# Fitting an antibody to the helices and strand of an RNA-binding protein

The surface covered by the binder spanned two helices and a neighbouring strand, where aromatic and aliphatic side chains lay among polar groups. It belonged to an RNA-binding protein from Chitinophagaceae, or possibly one domain of it, and the binder was an antibody Fv. All the structures and binding effects described here were computed, and only experiments could confirm them.

The target sequence: MNIKVSNLNRLTTVQHLLNLFVPFGVVQSVKIVKKDITGRSQGTGYVKMDRFSGNSAINGLNYFRFMNFYIEVSEAPM

The starting antibody: VH: QVQLLQSGAELVRPGSSVKISCKASGYDFTEYWMHWVKQRPGQGLEWIGQILPFSGYTHYNGNFRDKATLTADKSSSTAYMHLSSLTSEDSAVYFCARSDPFWNWFDYWGQGTLVTVSA VL: DIQMTQSPASLSVSVGETVTITCRASENILSNLIWYQQKQGKSPQLLVYAADNLADGVPSRFSGSGSGTQYSLKINSLQSEDFGSYYCQHMYSAPWTFGAGTKLEIK

Predicted starting complex, target first:
């Protein structure tokens, strides 16, 4: 399962996002989208987990306040 | 400022259950994990499980999955641990401890609650 | 589950000595290693995080080191307030297991 995390604080690193997700299960990969060609939408990350752990993380963290921002956590469309 | 205040010592009989509390103050209870840790007399530390009060999500050490149930009451900023089917092996001090999802270490601990299971 | 092997189980040492406590993980934990200090009758307290970072207020005579599966806590020039128990813990993958502890006693 690929998980999209939106509205991340710009200071959020791969390690911070990893720390946030490991309580829910094994994290297979993490990335932060740093490049913003338009200078607009930022603070997006992707987390890959098995489907059970990923659903747990979505249900546990969607709209959670992390680093002063209310993050959105959902299954990525891909 | 951050304080975790646990309920008092419990003396209980085998086969019964107990519920211990951990009242949090000085921070937003919903934004941090609450963990529970067991320490038998003269023994080391054993992680029981954790709860995120924001969502009520729980994760347990497999050794405690049939022993402990974690809950949280957001309105009172209080975490609870229910221990069932008590035996002498459950006699221990139980700690609550907080972790920041940002760092994941236990930065503040409760004072501990002694549970004694005696026939 | 990741096993944490801590050694020695106990040490009897004098004030002013230097000690090293070791912690071995059964698999690579990528420096997600924590040290706690527990004085007799008290709750554990954070000492070192991320293998080598001192928590606020921890004296500089404490230092953590290591990577991969091998980690150490070093205490230079022991003080009387340093006696107690020390525990390592990993925060890499649940369950968050502890080492068995090291009891540091005054000689």
């Amino acid at each position: 399962m690929n998980i999209k995390v939106s509205n991340l604080n710009r200071l959020t690193t791969v390690q911070h996002l990893l720390n946030l997700f490991v309580p829910f299960g094994v994290v297979q990969s993490v990335k932060i989208v740093k490049k913003d060609i338009t200078g607009r939408s930022q603070g997006t990350g992707y987390v890959k987990m098995d489907r059970f752990s990923g659903n747990s993380a979505i249900n546990g963290l969607n709209y959670f306040r992390f680093m002063n921002f209310y993050i959105e956590v959902s299954e990525a469309p891909m | 400022q951050v304080q975790l205040l646990q309920s008092g010592a419990e003396l209980v009989r085998p086969g019964s259950s107990v519920k211990i509390s951990c009242k949090a103050s000085g921070y937003d209870f919903t934004e941090y994990w609450m963990h529970w840790v067991k320490q038998r007399p003269g023994q080391g530390l054993e992680w029981i499980g954790q709860i995120l009060p924001f969502s009520g999500y729980t994760h347990y050490n497999g050794n405690f999955r049939d022993k402990a149930t974690l809950t949280a009451d957001k309105s009172s900023s209080t975490a609870y641990m229910h221990l069932s089917s008590l035996t002498s092996e459950d006699s221990a001090v139980y700690f609550c401890a907080r972790s920041d999802p940002f760092w994941n270490w236990f930065d503040y601990w409760g004072q501990g609650t002694l549970v004694t299971v005696s026939a | 589950d990741i096993q944490m092997t801590q050694s020695p189980a106990s040490l009897s040492v004098s004030v002013g000595e230097t000690v090293t406590i070791t912690c071995r993980a059964s698999e690579n934990i990528l420096s997600n290693l924590i040290w706690y200090q527990q004085k007799q009758g008290k709750s554990p307290q954070l000492l070192v995080y991320a293998a080598d970072n001192l928590a606020d207020g921890v004296p500089s005579r404490f230092s953590g080191s290591g990577s991969g599966t091998q980690y150490s806590l070093k205490i230079n020039s022991l003080q009387s307030e340093d006696f107690g128990s020390y525990y390592c813990q990993h925060m890499y993958s649940a369950p968050w297991t502890f080492g068995a502890g090291t009891k540091l006693e005054i000689k």

Numbering runs sequentially along each chain. Antibody residues carry the label VH or VL, and unlabelled residues belong to the target.

At the start, CDR-H3 reached from H16 and N19 on one helix across to F64, F66 and M67. VH W33 and VL W96 covered the stretch from V22 to F24, CDR-H2 lay against the second helix and the strand, and VH E31 paired with R65. Each candidate was compared with the baseline, the best design up to that point.

## 1. VH N104M

The VH N104M variant looked like neither a better nor a worse binder than the baseline in the prediction. The asparagine, in CDR-H3, had rested against N19 and hydrogen-bonded to its backbone. Methionine gave up that bond but reached V22 as well as N19, while VH Y57 lost touch with S56. The gains and losses apparently cancelled, and the baseline stood.

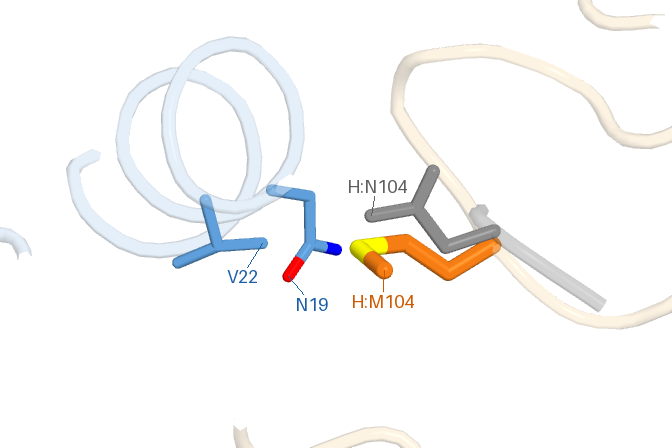
VH N104M beside N19 and V22, with the old side chain in gray, the new one in orange and target residues in blue. Each close-up shows one of several predicted models, with close polar atoms joined by dashes; the text follows the consensus of the predictions, so the two can differ.

## 2. VH E31S and VH P101N

Compared with the baseline, the binder carrying VH E31S and VH P101N showed a large loss of predicted affinity. In CDR-H1, the short, neutral serine could not keep glutamate's salt bridge to R65. In CDR-H3, proline had nestled against F64 and F66, whereas asparagine met only F64. VH F54 also left N62. Either mutation could have been responsible, and both were dropped.

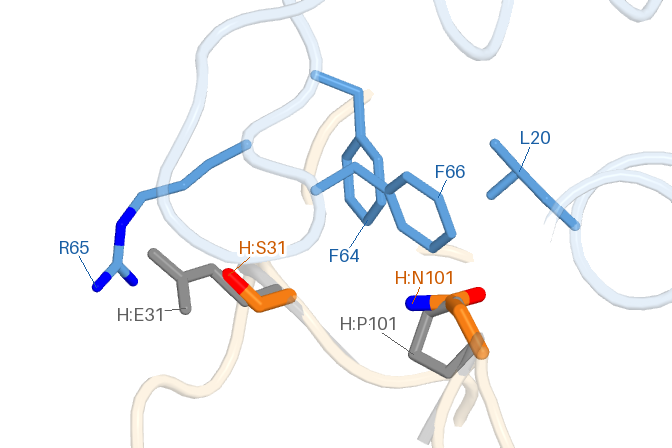
VH P101N and VH E31S with L20, F64, R65 and F66.

## 3. VH F54R and VH P101Q

The variant with VH F54R and VH P101Q was set against the baseline, and its modelled binding was found to be far inferior. The CDR-H2 phenylalanine had lain along N62, Y63 and F64, and the proline against F64 and F66. No reliable binding pose emerged, so the new contacts could not be read. Putting flexible, polar side chains in place of both rings plausibly undermined the hold on the strand. The pair was discarded.

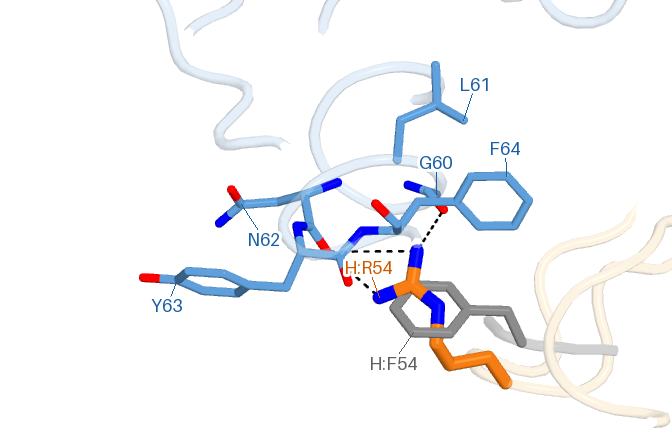
VH F54R with the target segment from G60 to F64.

## 4. VH W33F and VH P101Q

Together, VH W33F and VH P101Q made predicted binding much weaker. The CDR-H1 tryptophan had covered P23 and F24, but the smaller phenylalanine reached only P23, and the glutamine found no lasting partner. The antibody shifted on the target, VH F102 and VH N104 lost their hydrogen bonds to N19, and VH F54 left N62. The disturbance thus spread well beyond the mutated positions, and neither change was kept.

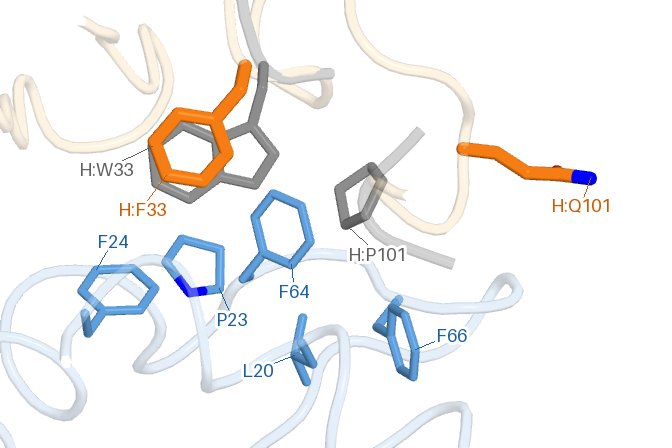
VH W33F and VH P101Q with L20, P23, F24, F64 and F66.

## 5. VH N104L

Versus the baseline, VH N104L was predicted to bind better. Like methionine, leucine stayed against N19 and gave up the hydrogen bond to its backbone. It gained no new partner, so contacts alone did not explain the improvement. A branched hydrophobic side chain may have fitted this spot more snugly than asparagine, with less flexibility to lose than methionine. This candidate became the baseline.

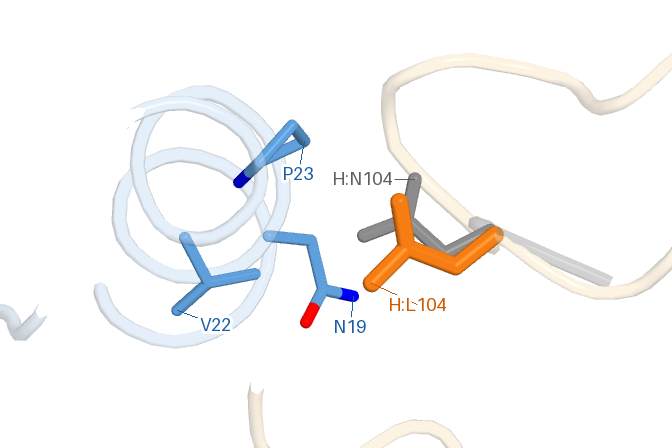
VH N104L next to N19, V22 and P23.

## 6. VL A94L

In the model, the VL A94L variant looked like a better binder than the baseline. The alanine in CDR-L3 had made no consistent contact, whereas leucine reached P23. Meanwhile, VH Q50 replaced VH H59 as a hydrogen-bond partner of the P23 backbone. Proline's ring offers a nonpolar face, and covering more of it probably supplied the gain. The mutation was carried forward.

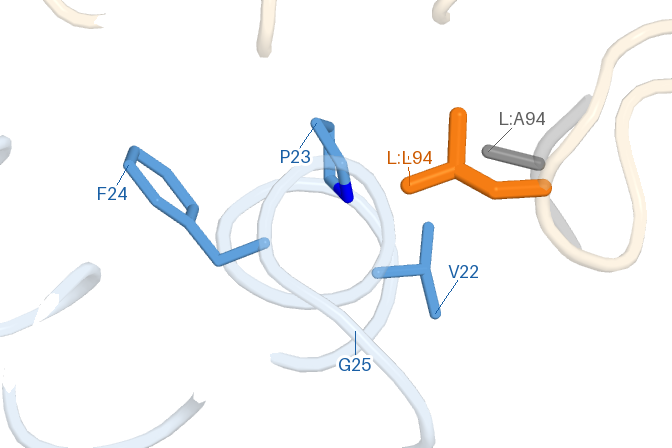
VL A94L with V22, P23, F24 and G25.

## 7. VH F102G and VH W103F

In comparison to the baseline, the binder carrying VH F102G and VH W103F showed a gain in computed affinity. Glycine gave up the old ring's contacts with H16, F66 and M67 but kept the backbone hydrogen bond to N19. Next door, where tryptophan had only grazed N19, phenylalanine took over the contact with H16.

VH P101 also gained a hydrogen bond between its backbone and that of L20, and VH L104 reached V22, although VH Q50 lost its bond to P23. With less bulk, CDR-H3 may have settled closer to the helix. The credit belonged to the pair, and both entered the baseline.

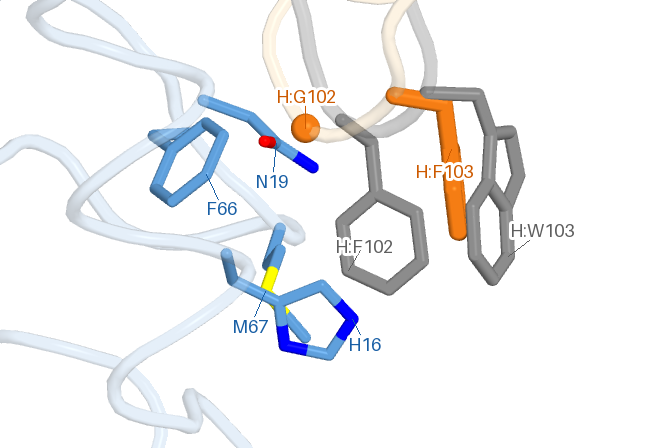
VH F102G and VH W103F with H16, N19, F66 and M67.

## 8. VH W33F and VH P101Q

When VH W33F and VH P101Q were set against this newer baseline, predicted binding was found to be inferior. This time phenylalanine covered both P23 and F24. Glutamine stayed against F64 and F66 and hydrogen-bonded to the backbones of R65 and M67, while VH Q50 and VH Y57 bonded to that of P23.

However, the proline's backbone bond to L20 disappeared, VH F103 left H16 and VH F54 left N62. The added hydrogen bonds apparently could not make up for a poorer fit, and the pair was again set aside.

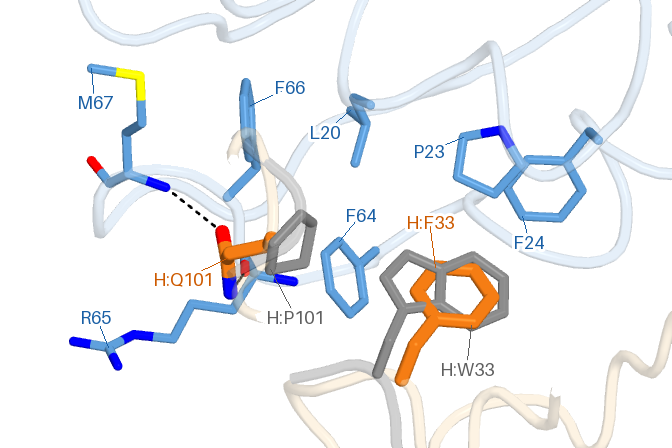
VH P101Q and VH W33F with L20, P23, F24 and the segment from F64 to M67.

## 9. VH G102T and VH F103L

VH G102T with VH F103L made predicted binding essentially no different. Threonine preserved the backbone bond to N19 and added contact with F66 and M67, and VH Q50 regained its bond to P23. Leucine, though, lost H16 and only brushed N19. Contact gained at one position may have offset contact lost at the next, and the baseline was retained.

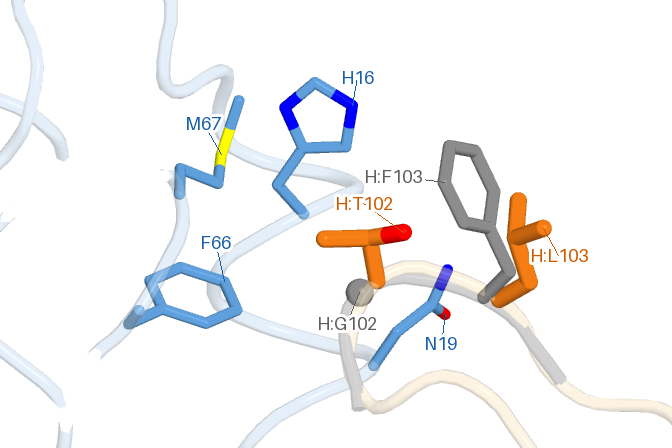
VH G102T and VH F103L with H16, N19, F66 and M67.

## 10. VH F54H

Versus the baseline, VH F54H was expected to bind about equally well. Histidine still lay against Y63 and F64, and it exchanged phenylalanine's packing against N62 for hydrogen bonds to the backbones of N62 and F64. A flat, polar ring therefore seemed an adequate substitute along the strand, although its new bonds brought no net benefit. Phenylalanine stayed.

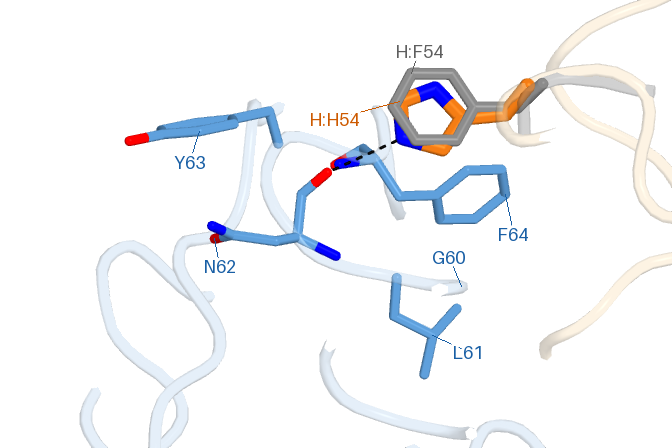
VH F54H alongside G60, L61, N62, Y63 and F64.

## 11. VH S55L

The VH S55L variant looked like a far worse binder than the baseline in the prediction. The CDR-H2 serine had sat against G60 and hydrogen-bonded to its backbone. Leucine could not make that bond and only skimmed N59 and G60, while VH F54 lost N62. New contacts from VH Y57 to S56 and G60, and from VH H59 to P23, did not compensate.

Because glycine has no side chain, its backbone can be approached closely, which probably suited a small hydroxyl far better than a bulky hydrocarbon. Serine was kept.

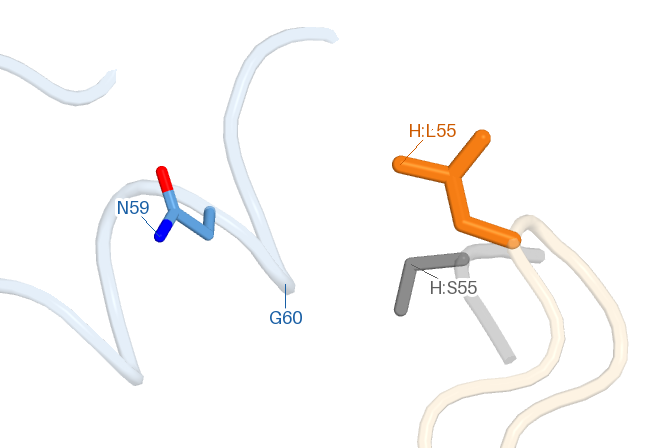
VH S55L near N59 and G60.

## 12. VH T30P

Compared with the baseline, the binder carrying VH T30P showed no appreciable change in predicted affinity. Threonine and proline alike only grazed F64 from CDR-H1. Nearby, VH D28 gained a salt bridge to R65 and VH E31 reached F64. These additions brought no evident reward, perhaps because R65 already had an acidic partner, and the mutation was not adopted.

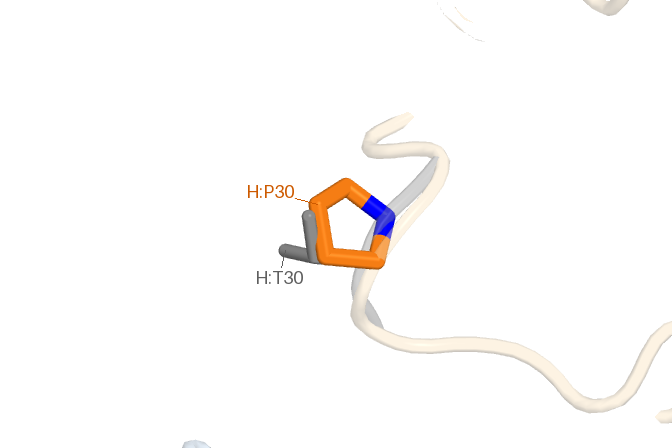
VH T30P, with no target residue near enough to be drawn.

## 13. VH G102E and VH F103L

The variant with VH G102E and VH F103L was set against the baseline, and its computed binding was practically indistinguishable. Glutamate, like threonine earlier, kept the backbone bond to N19 and touched F66 and M67, while leucine again gave up H16. Even a charge was tolerated in this pairing, suggesting that VH position 102 served largely through its backbone. The baseline did not change.

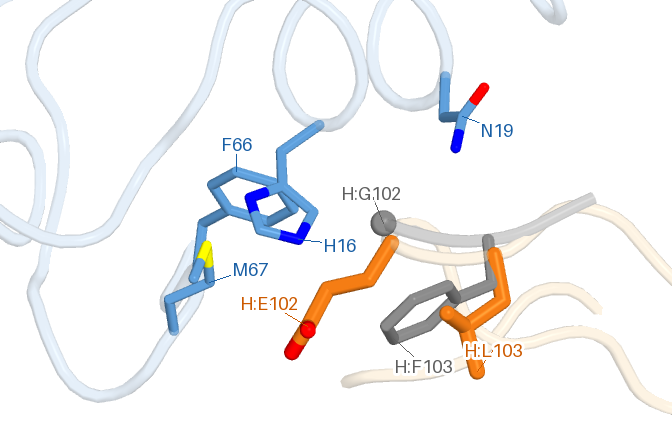
VH G102E and VH F103L with H16, N19, F66 and M67.

## 14. VH F54L

VH F54L made modelled binding weaker. Leucine kept F64 but lost the ring's contacts with N62 and Y63. The neighbouring VH S55 also lost its hydrogen bond to G60, although VH Q50 gained one to P23. Since histidine had been tolerated here, a flat aromatic shape seemed to matter more than hydrophobicity alone. The mutation was dropped.

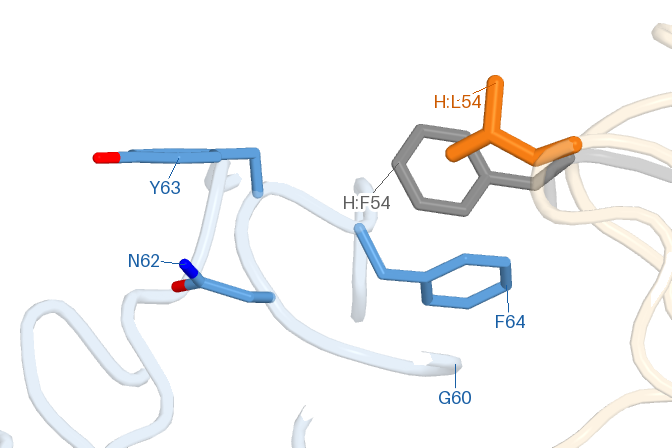
VH F54L with G60, N62, Y63 and F64.

## 15. VH Y57F and VH L104F

Versus the baseline, VH Y57F with VH L104F was predicted to bind worse. Without its hydroxyl, the CDR-H2 ring kept F24 but lost S56. In CDR-H3, phenylalanine touched N19 but, unlike leucine, missed V22. Each position thus covered less of the target, and a bond from VH H59 to the P23 backbone did not restore the balance. The two effects could not be separated, and neither mutation was kept.

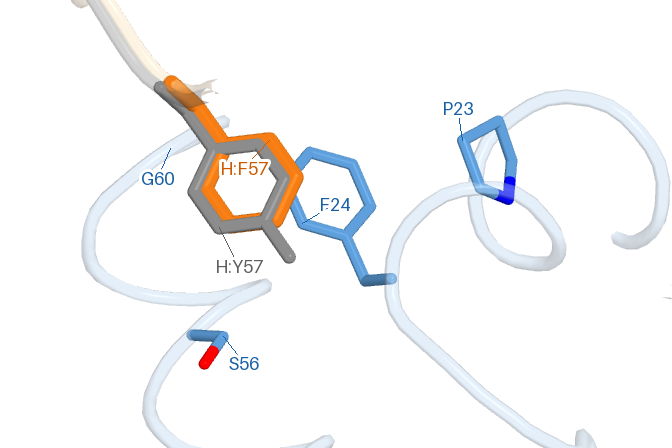
VH Y57F with P23, F24, S56 and G60.

## 16. VH E31L and VH G102F

The variant with VH E31L and VH G102F looked like a worse binder than the baseline in the model. Leucine lay against F64 and R65 but could form no salt bridge. The restored phenylalanine kept the backbone bond to N19 and recovered H16, F66 and M67, and VH Q50 bonded to P23. Yet VH P101 lost both F66 and its bond to L20, and VH F54 left N62. The missing charge, a crowded CDR-H3 or both could have been responsible, and the baseline stood.

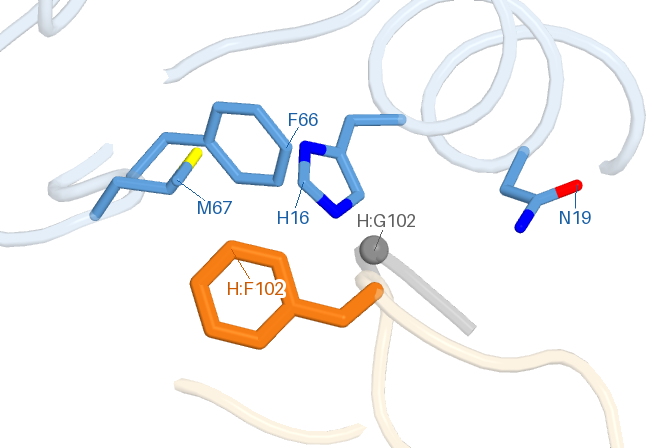
VH G102F with H16, N19, F66 and M67.

## 17. VL Y92F

In comparison to the baseline, the binder carrying VL Y92F showed no real change in expected affinity. The CDR-L3 tyrosine had made no persistent contact, and phenylalanine only brushed V22. The hydroxyl apparently had little to do at this edge of the interface, and tyrosine remained.

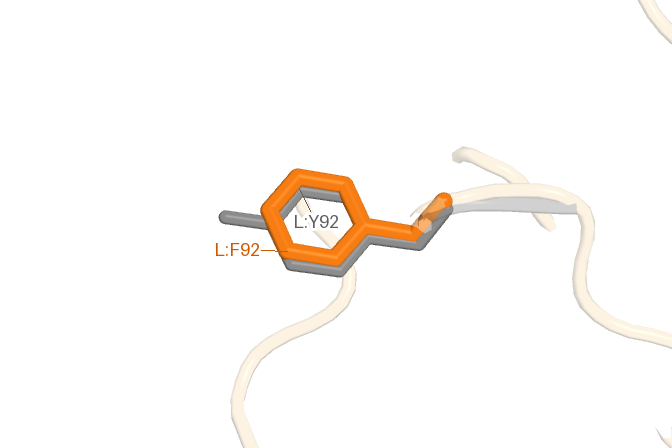
VL Y92F, with no target residue within drawing range.

## 18. VH T30V

Set against the baseline, the VH T30V variant was found to be about equal in predicted binding. Valine replaced threonine's hydroxyl with a methyl group and made the same glancing contact with F64. As with proline, the side chain probably sat too far out to matter much, and the mutation was not retained.

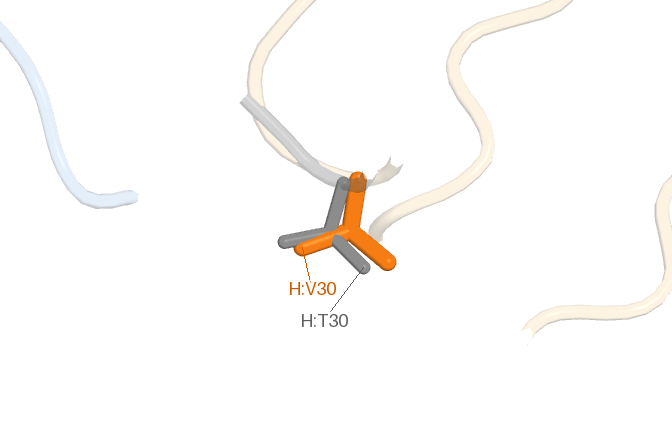
VH T30V, with no target residue close enough to appear.

## The resulting design

The best design overall was candidate 7, which combined VH F102G, VH W103F, VH N104L and VL A94L. It was predicted to bind far better than the starting antibody, and its interface was modelled with confidence.

Its sequence: VH: QVQLLQSGAELVRPGSSVKISCKASGYDFTEYWMHWVKQRPGQGLEWIGQILPFSGYTHYNGNFRDKATLTADKSSSTAYMHLSSLTSEDSAVYFCARSDPGFLWFDYWGQGTLVTVSA VL: DIQMTQSPASLSVSVGETVTITCRASENILSNLIWYQQKQGKSPQLLVYAADNLADGVPSRFSGSGSGTQYSLKINSLQSEDFGSYYCQHMYSLPWTFGAGTKLEIK

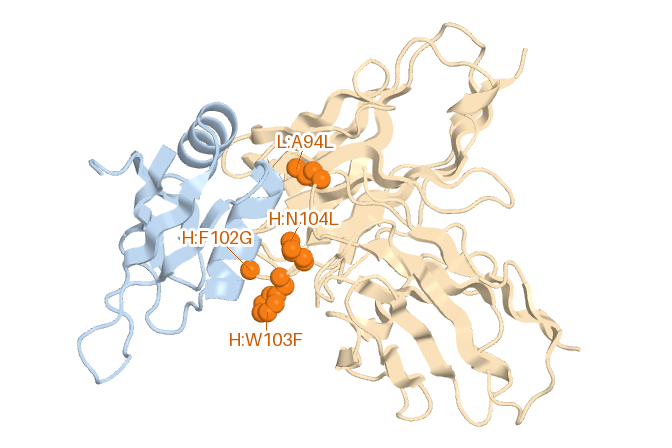
The final complex, with the target in pale blue, the binder in pale orange and side chains that differ from the start as orange spheres.

## What this target wanted from a binder

Along the first helix, the predictions favored hydrophobic cover of the right size: leucine at VH 104 against N19 and V22, and leucine at VL 94 against P23, alongside VH W33 and VL W96. They also favored glycine at VH 102 paired with phenylalanine at VH 103, which covered H16 while the loop's backbone bonded to N19 and L20. Threonine or glutamate at VH 102 did about as well when paired with leucine at VH 103.

On the second helix and the strand, the predictions favored the small hydroxyl of VH S55 at G60 and an aromatic ring, phenylalanine or histidine, at VH 54, with VH L52 beside it against F64. They also supported keeping VH P101 against F64 and F66, VH E31 opposite R65, VH W33 over P23 and F24, and VH Y57 against F24 and S56, although these were only ever changed in pairs of mutations.

The clearest things to avoid were a bulky leucine at VH 55 and a non-aromatic side chain at VH 54, followed by combinations that removed VH P101 or the charge of VH E31. Changes at VH 30 and VL 92 offered little. Throughout, extra hydrogen bonds did not guarantee stronger predicted binding, and the designs that fared best kept the existing contacts along the strand while fitting more closely around the first helix.